The binder covered a largely helical face of an ARM repeat superfamily protein from flowering plants (Mesangiospermae), a surface with a hydrophobic stretch bordered by polar and charged side chains. All structures and outcomes described here were computed, and none was tested by experiment.

Target sequence: MQFQGCINLTVNLLQSESSSACEAAAGLLRSISSVNVYRDVVAESGAIEEITGLLSQPSLTPEVMEQSLCILWNLSVDEKLRVKIANPDVLPLLIKSLEDEDLRVKEAAGGVLANLTLTHSNHKIMVEAGIVPKLVSVLSLF

Starting binder: MLLAMLVFAMKMLIAYLKKESGEDAKEYIDRIDKLADEKAKLVDPDELQDFADAAASNGAKPN

Predicted structure:
């Protein structure tokens, strides 16, 4: 299907050195991943891995951070993808994002974390990643 | 919305900890359980119910 090729190209654009191209690609993937039938294609195109690399960068804009986390949020609707997302590379990045000053980034990270807890097999690795102390810290500020 | 999501996630992980932890962690688990209950009172009940409904149906909430 030629649609797979379009999604592959868009995922690769997340690597673009142009911040406007990266932001546009993230926004498009967010829209595509919100559609149930496309979630598997987005994941198969390497979106989780590319977003992991993107979120690891020290100077990402809040807009790209938010869109990237919202892609993960949309993918986390699917139970098998929750298992793939709840990994030792992504979980620390979600914890870090809960500390971001931008409320939109915090909310997107919170959405991903909440959905990941729906799959009970994720609880052990989530606790091991230090999510509980982080949630205590953030909740105490309310 | 953020508070509801964090309260929900915390409650799910507390339930896991209650099943998996021994007596020596009980005091810590009780304290964080109390914190989660206190913050739940600040959440719009409809928002928290939406997450409870999602858990019952195994259907996550997209953005």
């Amino acid at each position: 299907m030629q649609f797979q090729g379009c999604i592959n190209l868009t995922v690769n654009l997340l690597q673009s050195e142009s911040s406007s191209a990266c932001e546009a690609a993230a926004g498009l993937l967010r829209s595509i991943s919100s559609v149930n039938v496309y979630r598997d294609v987005v994941a198969e195109s390497g979106a989780i891995e590319e977003i992991t690399g993107l979120l690891s960068q020290p100077s990402l804009t809040p807009e790209v951070m938010e869109q990237s986390l919202c892609i993960l949020w949309n993918l986390s609707v699917d139970e098998k993808l929750r298992v793939k997302i709840a990994n030792p590379d992504v979980l620390p990045l979600l914890i870090k994002s809960l500390e971001d000053e931008d409320l939109r980034v915090k909310e997107a990270a919170g959405g991903v974390l909440a959905n990941l807890t729906l799959t009970h097999s994720n609880h052990k690795i989530m606790v091991e990643a230090g999510i509980v102390p982080k949630l205590v810290s953030v909740l105490s500020l309310f | 919305m953020l508070l509801a999501m964090l309260v929900f996630a915390m409650k799910m992980l507390i339930a896991y900890l209650k099943k998996e932890s021994g007596e020596d962690a009980k005091e810590y688990i009780d304290r964080i359980d109390k914190l989660a209950d206190e913050k739940a009172k600040l959440v719009d009940p409809d928002e928290l119910q939406d997450f409870a409904d999602a858990a019952a149906s195994n259907g996550a909430k997209p953005n």

The 63-residue binder had three helices and a C-terminal tail. Each mutant was made from, and compared with, the best design so far, called the baseline. Mutations always refer to binder residues.

## Mutant 1: M5Q+K19R

In helix 1, M5 lay against the target's W73, E107, G110, G111 and A114, while K19 had no lasting contact. The pair seemed not to matter for predicted binding. Q5 gave up W73 and A114 but hydrogen-bonded to the E107 backbone, perhaps an even trade. R19 only grazed the target's H120 and H123.

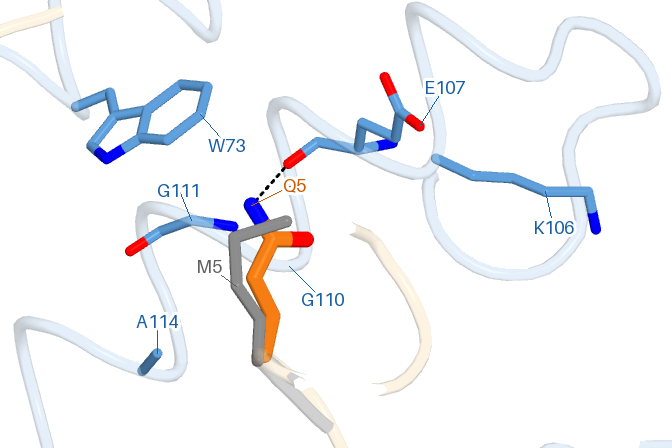
M5Q beside target W73, E107 and G110, with the old side chain gray, the new one orange and target residues blue. Only one of the repeated predictions is pictured each time, with dashes for its possible hydrogen bonds; some don't hold up in repeat predictions, and the text doesn't count them.

## Mutant 2: M10W+G59L

M10 rested on the target's L135, V136 and L139, and G59, in the tail, brushed R82 and L118. The prediction was a large impairment. W10 made only glancing contacts, and L59 none that lasted. The rigid indole may have fitted poorly where methionine could bend, or the tail may have needed glycine's flexibility.

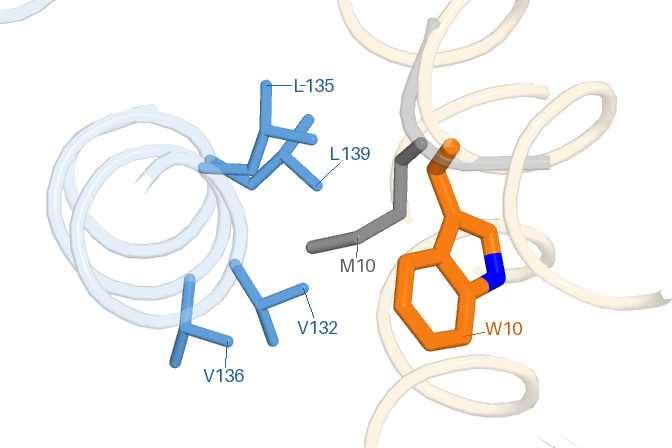
M10W near target V132, L135, V136 and L139.

## Mutant 3: L3V+L6M

L3 touched the target's F142, and L6 sat against L135, V138 and L139. Under these mutations, predicted affinity fell. Both new residues kept the same partners, although the binder's L2 lost F142 and its L17 lost V132. The contacts offered no clear explanation.

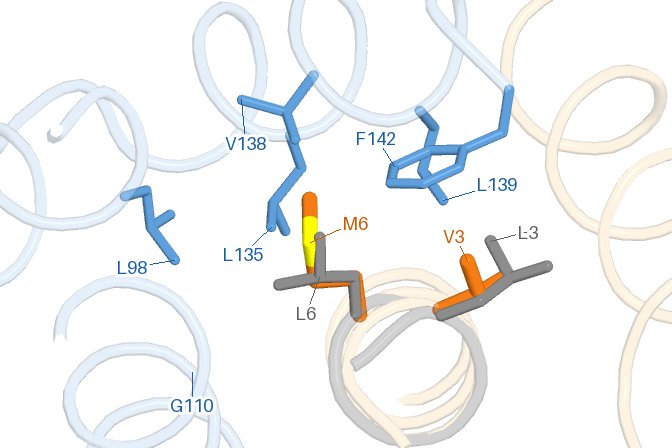
L6M and L3V with target L135, V138, L139 and F142.

## Mutant 4: V7I+A56S

V7 skimmed the target's L139, and A56, in helix 3, made no persistent contact. The changes appeared immaterial to modelled binding. I7 and S56 stayed just as peripheral, which probably explained the tolerance.

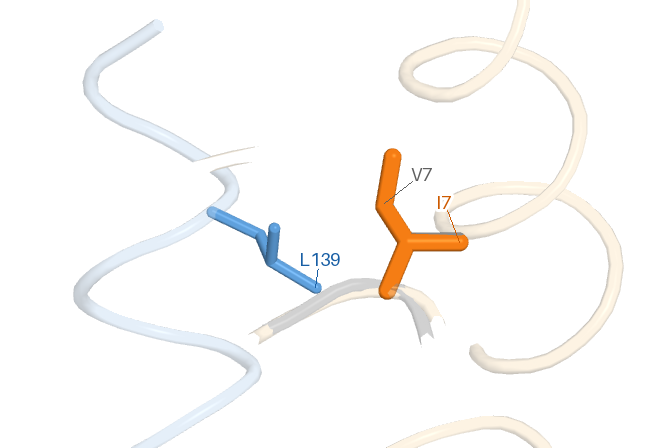
V7I next to target L139.

## Mutant 5: L2I+L13F+K61R

L2 contacted the target's K106, E107 and F142, and L13 lay among T117, H123, I131 and V132. The K61 backbone hydrogen-bonded to W73 and N115. The computed result was a probable impairment. I2 kept its partners and F13 reached more of the target, but R61 lost the backbone bonds. The ring may have crowded its site, or the tail may have loosened.

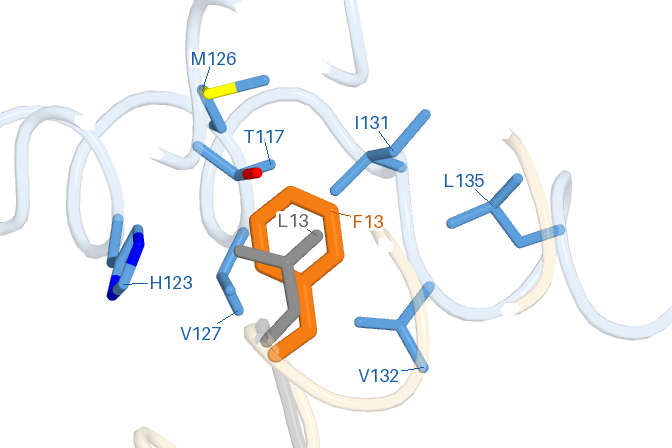
L13F among target T117, H123, M126, V127, I131 and L135.

## Mutant 6: L2F+A9I+L13I

L2 and L13 were replaced again, along with A9, which only just reached the target's L113, A114, T117 and L135. Predicted affinity hardly moved. F2 added L98 and V138, and I9 settled against G110, L113, A114 and L135, while I13 gained V127 but lost T117 and V132. Gains and losses in packing may have cancelled.

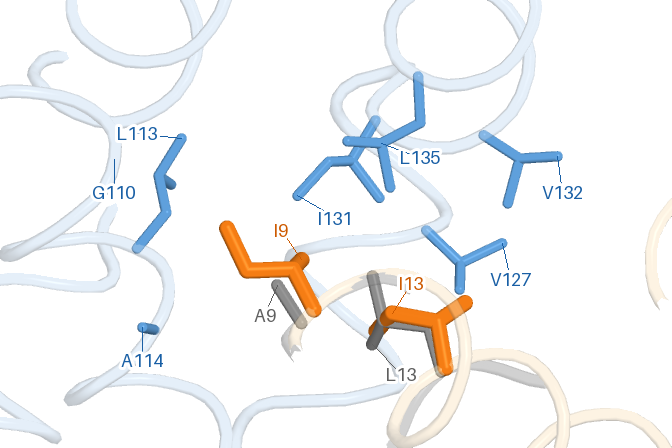
L13I and A9I with target L113, A114, V127, I131 and L135.

## Mutant 7: M10L+Y16I+I32Y

M10 lay on the target's L135, V136 and L139, Y16 on H123, K124 and V127, and I32, from helix 2, on V136. The combination seemed to hurt predicted binding. L10 kept its partners and Y32 added V132, but I16 retained only H123. Losing the broad tyrosine ring was one plausible cause.

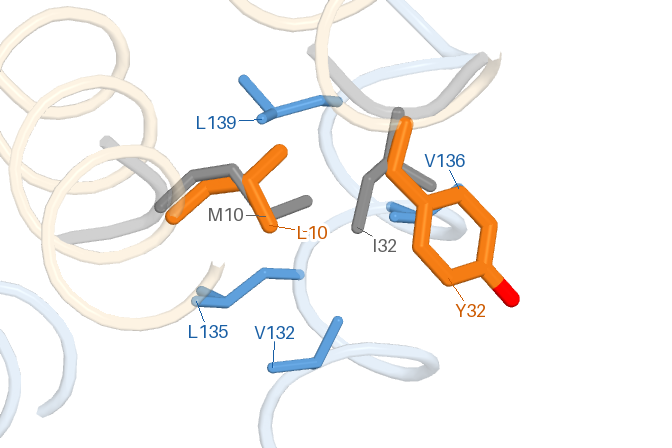
M10L and I32Y against target V132, L135, V136 and L139.

## Mutant 8: F51Y+K61A

F51, in helix 3, touched the target's A114, and K61 held W73 and N115 through its backbone. In the prediction, this was a probable wash. Y51 kept A114, while A61 exchanged the hydrogen bonds for contact with V77. Those bonds thus appeared dispensable, which made their loss a weaker explanation for mutant 5.

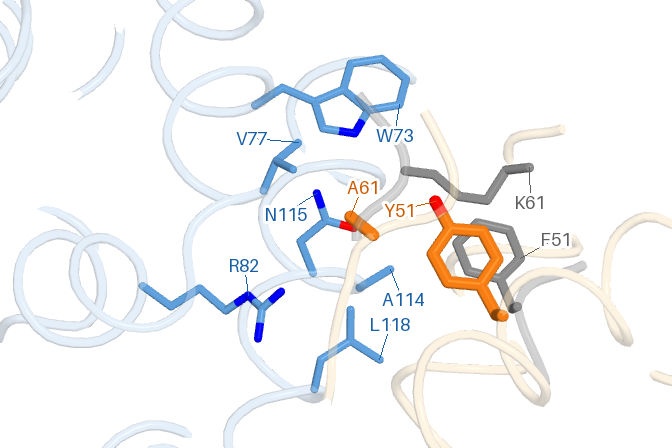
K61A and F51Y near target W73, V77, A114 and N115.

## Mutant 9: F8N+M12E+K61Y

F8 leaned on the target's L118, M12 met T117 and H123, and K61 was backbone-bonded to W73 and N115. Computed affinity stayed about level. N8 lost contact, E12 kept T117 and hydrogen-bonded to H120, and Y61 kept the backbone bonds while covering A114, N115 and L118. The tyrosine may have made up for the missing phenylalanine.

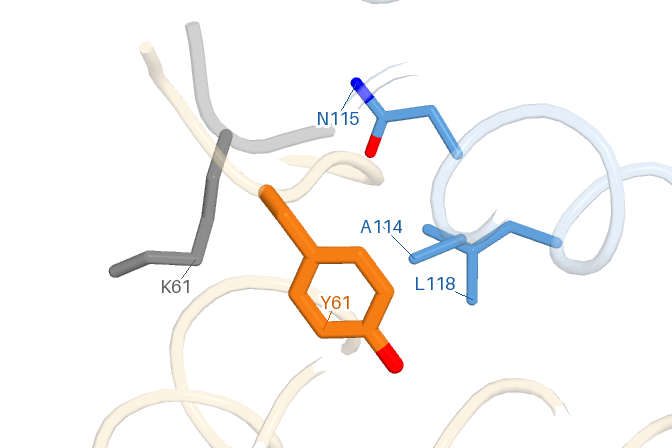
K61Y against target A114, N115 and L118.

## Mutant 10: M12Q+L17A

M12 contacted the target's T117 and H123, and L17 covered V127 and V132. These mutations appeared to weaken modelled binding. Q12 kept only T117, and A17 no longer held the target. Since E12 had also lost H123 with no net penalty, the lost hydrophobic cover at position 17 was the likelier cause.

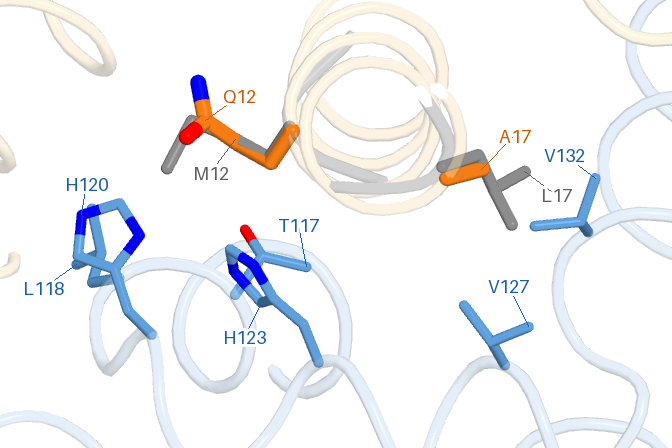
M12Q and L17A with target T117, H123, V127 and V132.

## Mutant 11: K39E+N63Q

K39, in helix 2, lay on the target's L139 and hydrogen-bonded to the F142 backbone. The terminal N63 touched W73 and bonded through its backbone to N74. A probable impairment was predicted. E39 kept L139 but lost the hydrogen bond, as expected of a carboxylate, which cannot donate one. Q63 came away from the target, and either loss could have mattered.

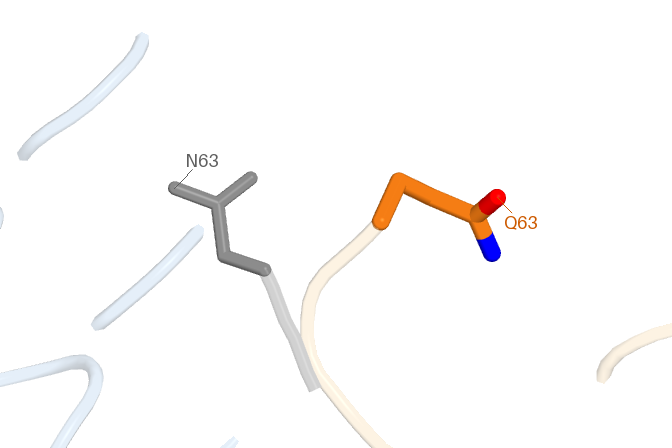
N63Q, with the old binder superimposed on the new pose and no target residue close enough to draw.

## Mutant 12: L13T+G59M

L13 sat among the target's T117, H123, I131 and V132, while G59 lightly touched R82 and L118. Predicted affinity moved downward. T13 only grazed its neighbors, and M59 brushed V77 as other tail contacts slipped. Threonine was probably too small and polar for this site, although both mutants that replaced G59 had also fared badly.

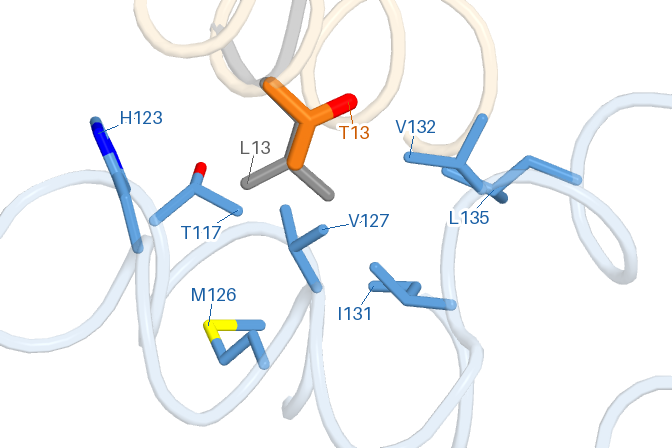
L13T among target T117, V127, I131, V132 and L135.

## Mutant 13: M5Q+A9V+A60M

M5 spanned the target's W73 and the helix bearing G110, A9 barely reached the L113 patch, and A60 rested on V77 and N115. The set seemed to make little difference to computed binding. Q5 again bonded to the E107 backbone, V9 contacted L113, A114, T117 and L135, and the M60 backbone bonded to W73 and N115. Contacts lost by the binder's L13 and L17 may have offset these.

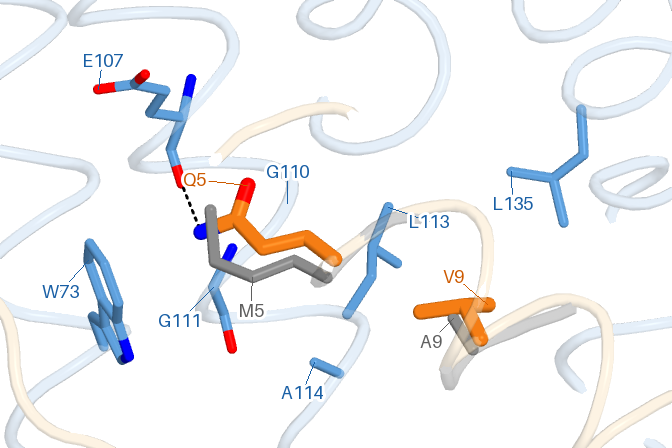
M5Q and A9V with target E107, G110, L113, A114 and L135.

## Mutant 14: A9M+F51Y+K61M

A9 fell just short of packing on the target's L113 patch, F51 touched A114, and the K61 backbone held W73 and N115. The modelled outcome was a probable wash. M9 filled the patch, and Y51 and M61 preserved the old contacts. The binder's M12 and L13 both lost T117, suggesting that the longer side chain gained contact at their expense.

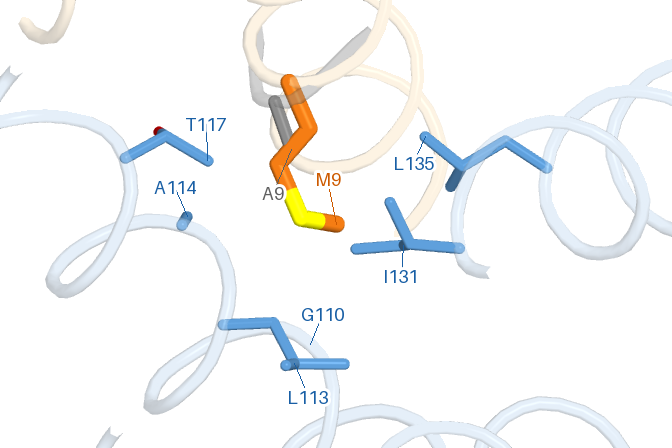
A9M against target L113, A114, T117 and L135.

## Mutant 15: L17I+A55V+N58W

L17 covered the target's V127 and V132, A55 grazed L118, and N58 hydrogen-bonded to E79 and R82. Predicted affinity dropped steeply. I17 kept its partners and V55 met L118, while W58 moved onto V77 and N115, which the binder's A60 vacated. Some N58 bonds had been lost harmlessly before, so displacement of the tail by the indole seemed the better explanation.

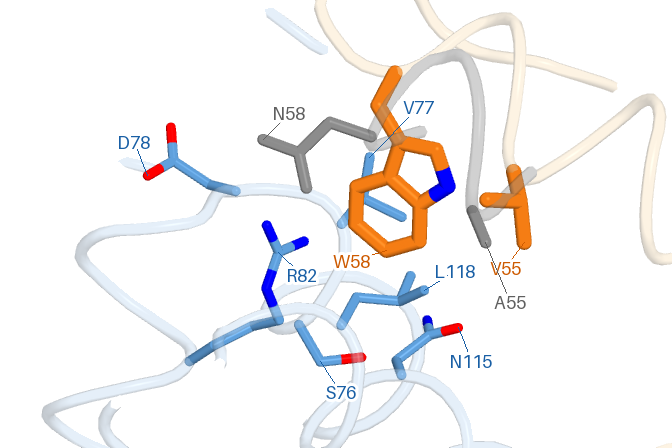
N58W and A55V near target V77, R82, N115 and L118, with the old binder superimposed on the new pose.

## Mutant 16: A9I+A60T

A9 made only faint contact around the target's L113, and A60 lay on V77 and N115. The pair seemed to help predicted binding and became the baseline. I9 nestled against G110, L113, A114 and L135. T60 bonded through its backbone to W73 and N115, and both touched and hydrogen-bonded to W73 with its side chain. Larger residues at position 9 had brought no net gain earlier, so the hydroxyl may have been important, although neither mutation was tried alone.

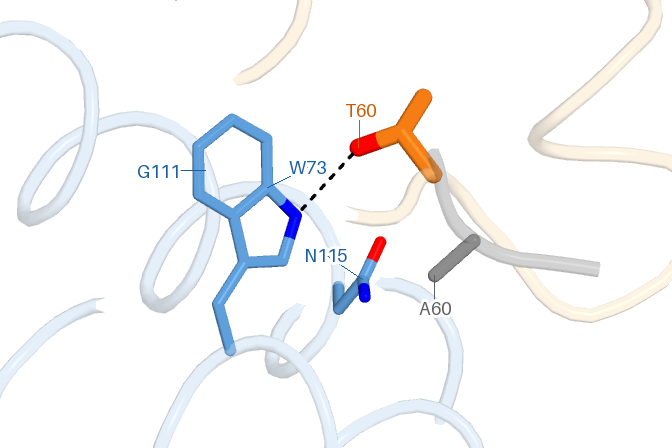
A60T with target W73, G111 and N115, the old binder superimposed on the new pose.

## Mutant 17: M5Q+A55V+A56L

In the new baseline, M5 touched the target's W73, E107, G110 and G111, A55 grazed L118, and A56 had no stable partner. The prediction was a probable improvement, and all three mutations joined the baseline. Q5 bonded to the E107 backbone, V55 sat on L118, and L56 brushed it. Q5 and V55 had each appeared in mutants that did not improve, so the benefit perhaps depended on the combination or on I9 and T60.

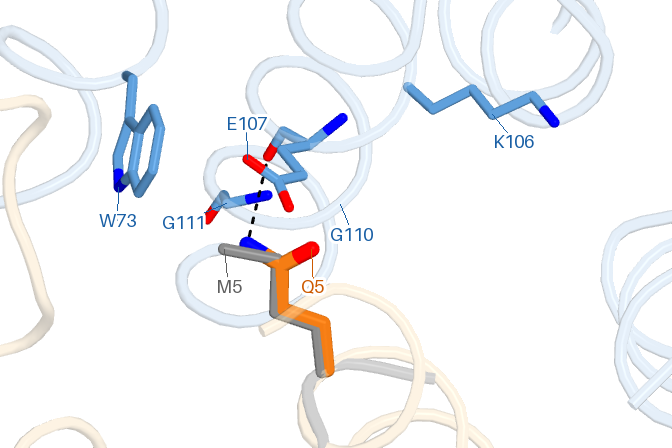
M5Q beside target W73, E107, G110 and G111.

## Mutant 18: L3Y+Q5Y+T60V

L3 touched the target's F142, Q5 bonded to the E107 backbone, and T60 bonded to W73 and N115. Predicted affinity fell sharply. Y3 added L139, and Y5 covered W73, G110, G111 and A114 but lost the E107 bond. V60 kept the backbone bonds but lacked threonine's hydroxyl. Lost polar contacts may have been responsible, as may the separation of the binder's L2 and L6 from F142.

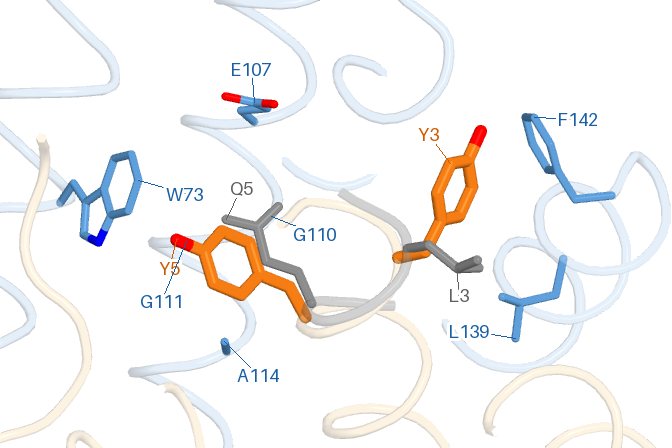
Q5Y and L3Y with target W73, G110, A114, L139 and F142.

## The best design and the target's preferences

Mutant 17 was the best design overall, carrying M5Q+A9I+A55V+A56L+A60T relative to the start, and its interface was predicted with confidence.

Final binder: MLLAQLVFIMKMLIAYLKKESGEDAKEYIDRIDKLADEKAKLVDPDELQDFADAVLSNGTKPN

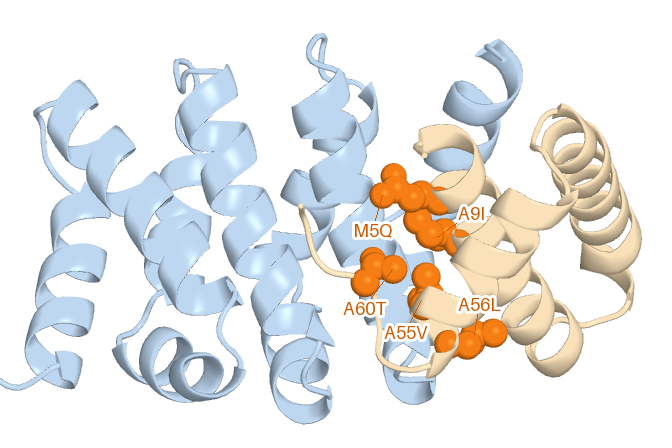
The final complex, with the target pale blue, the binder pale orange and side chains that differ from the start as orange spheres.

The predictions favored a hydrophobic helix 1 laid along the target from V127 to F142. Binder L2, L3 and L6 gathered around F142, I9 filled the L113 patch, M10 covered L135, V136 and L139, and L13, Y16 and L17 held the end around H123, V127 and I131. Binder I32 and L35 supported this at V136, F51 at A114, and V55 at L118.

Around this core, the predictions favored well-placed polar groups: Q5 at the target's E107 backbone, K39 at the F142 backbone, and the small, hydroxyl-bearing T60 at W73, with G59 retained in the tail. Binder positions 7, 8, 12, 19, 51 and 61 accepted at least some substitutions.

They disfavored designs with tryptophan at 10 or 58, large residues at 59, small ones at 13 or 17, glutamate at 39, or tyrosines at 3 and 5 with valine at 60. Because every mutation came with others, these preferences remained inferences, and extra contacts alone did not ensure better predicted binding.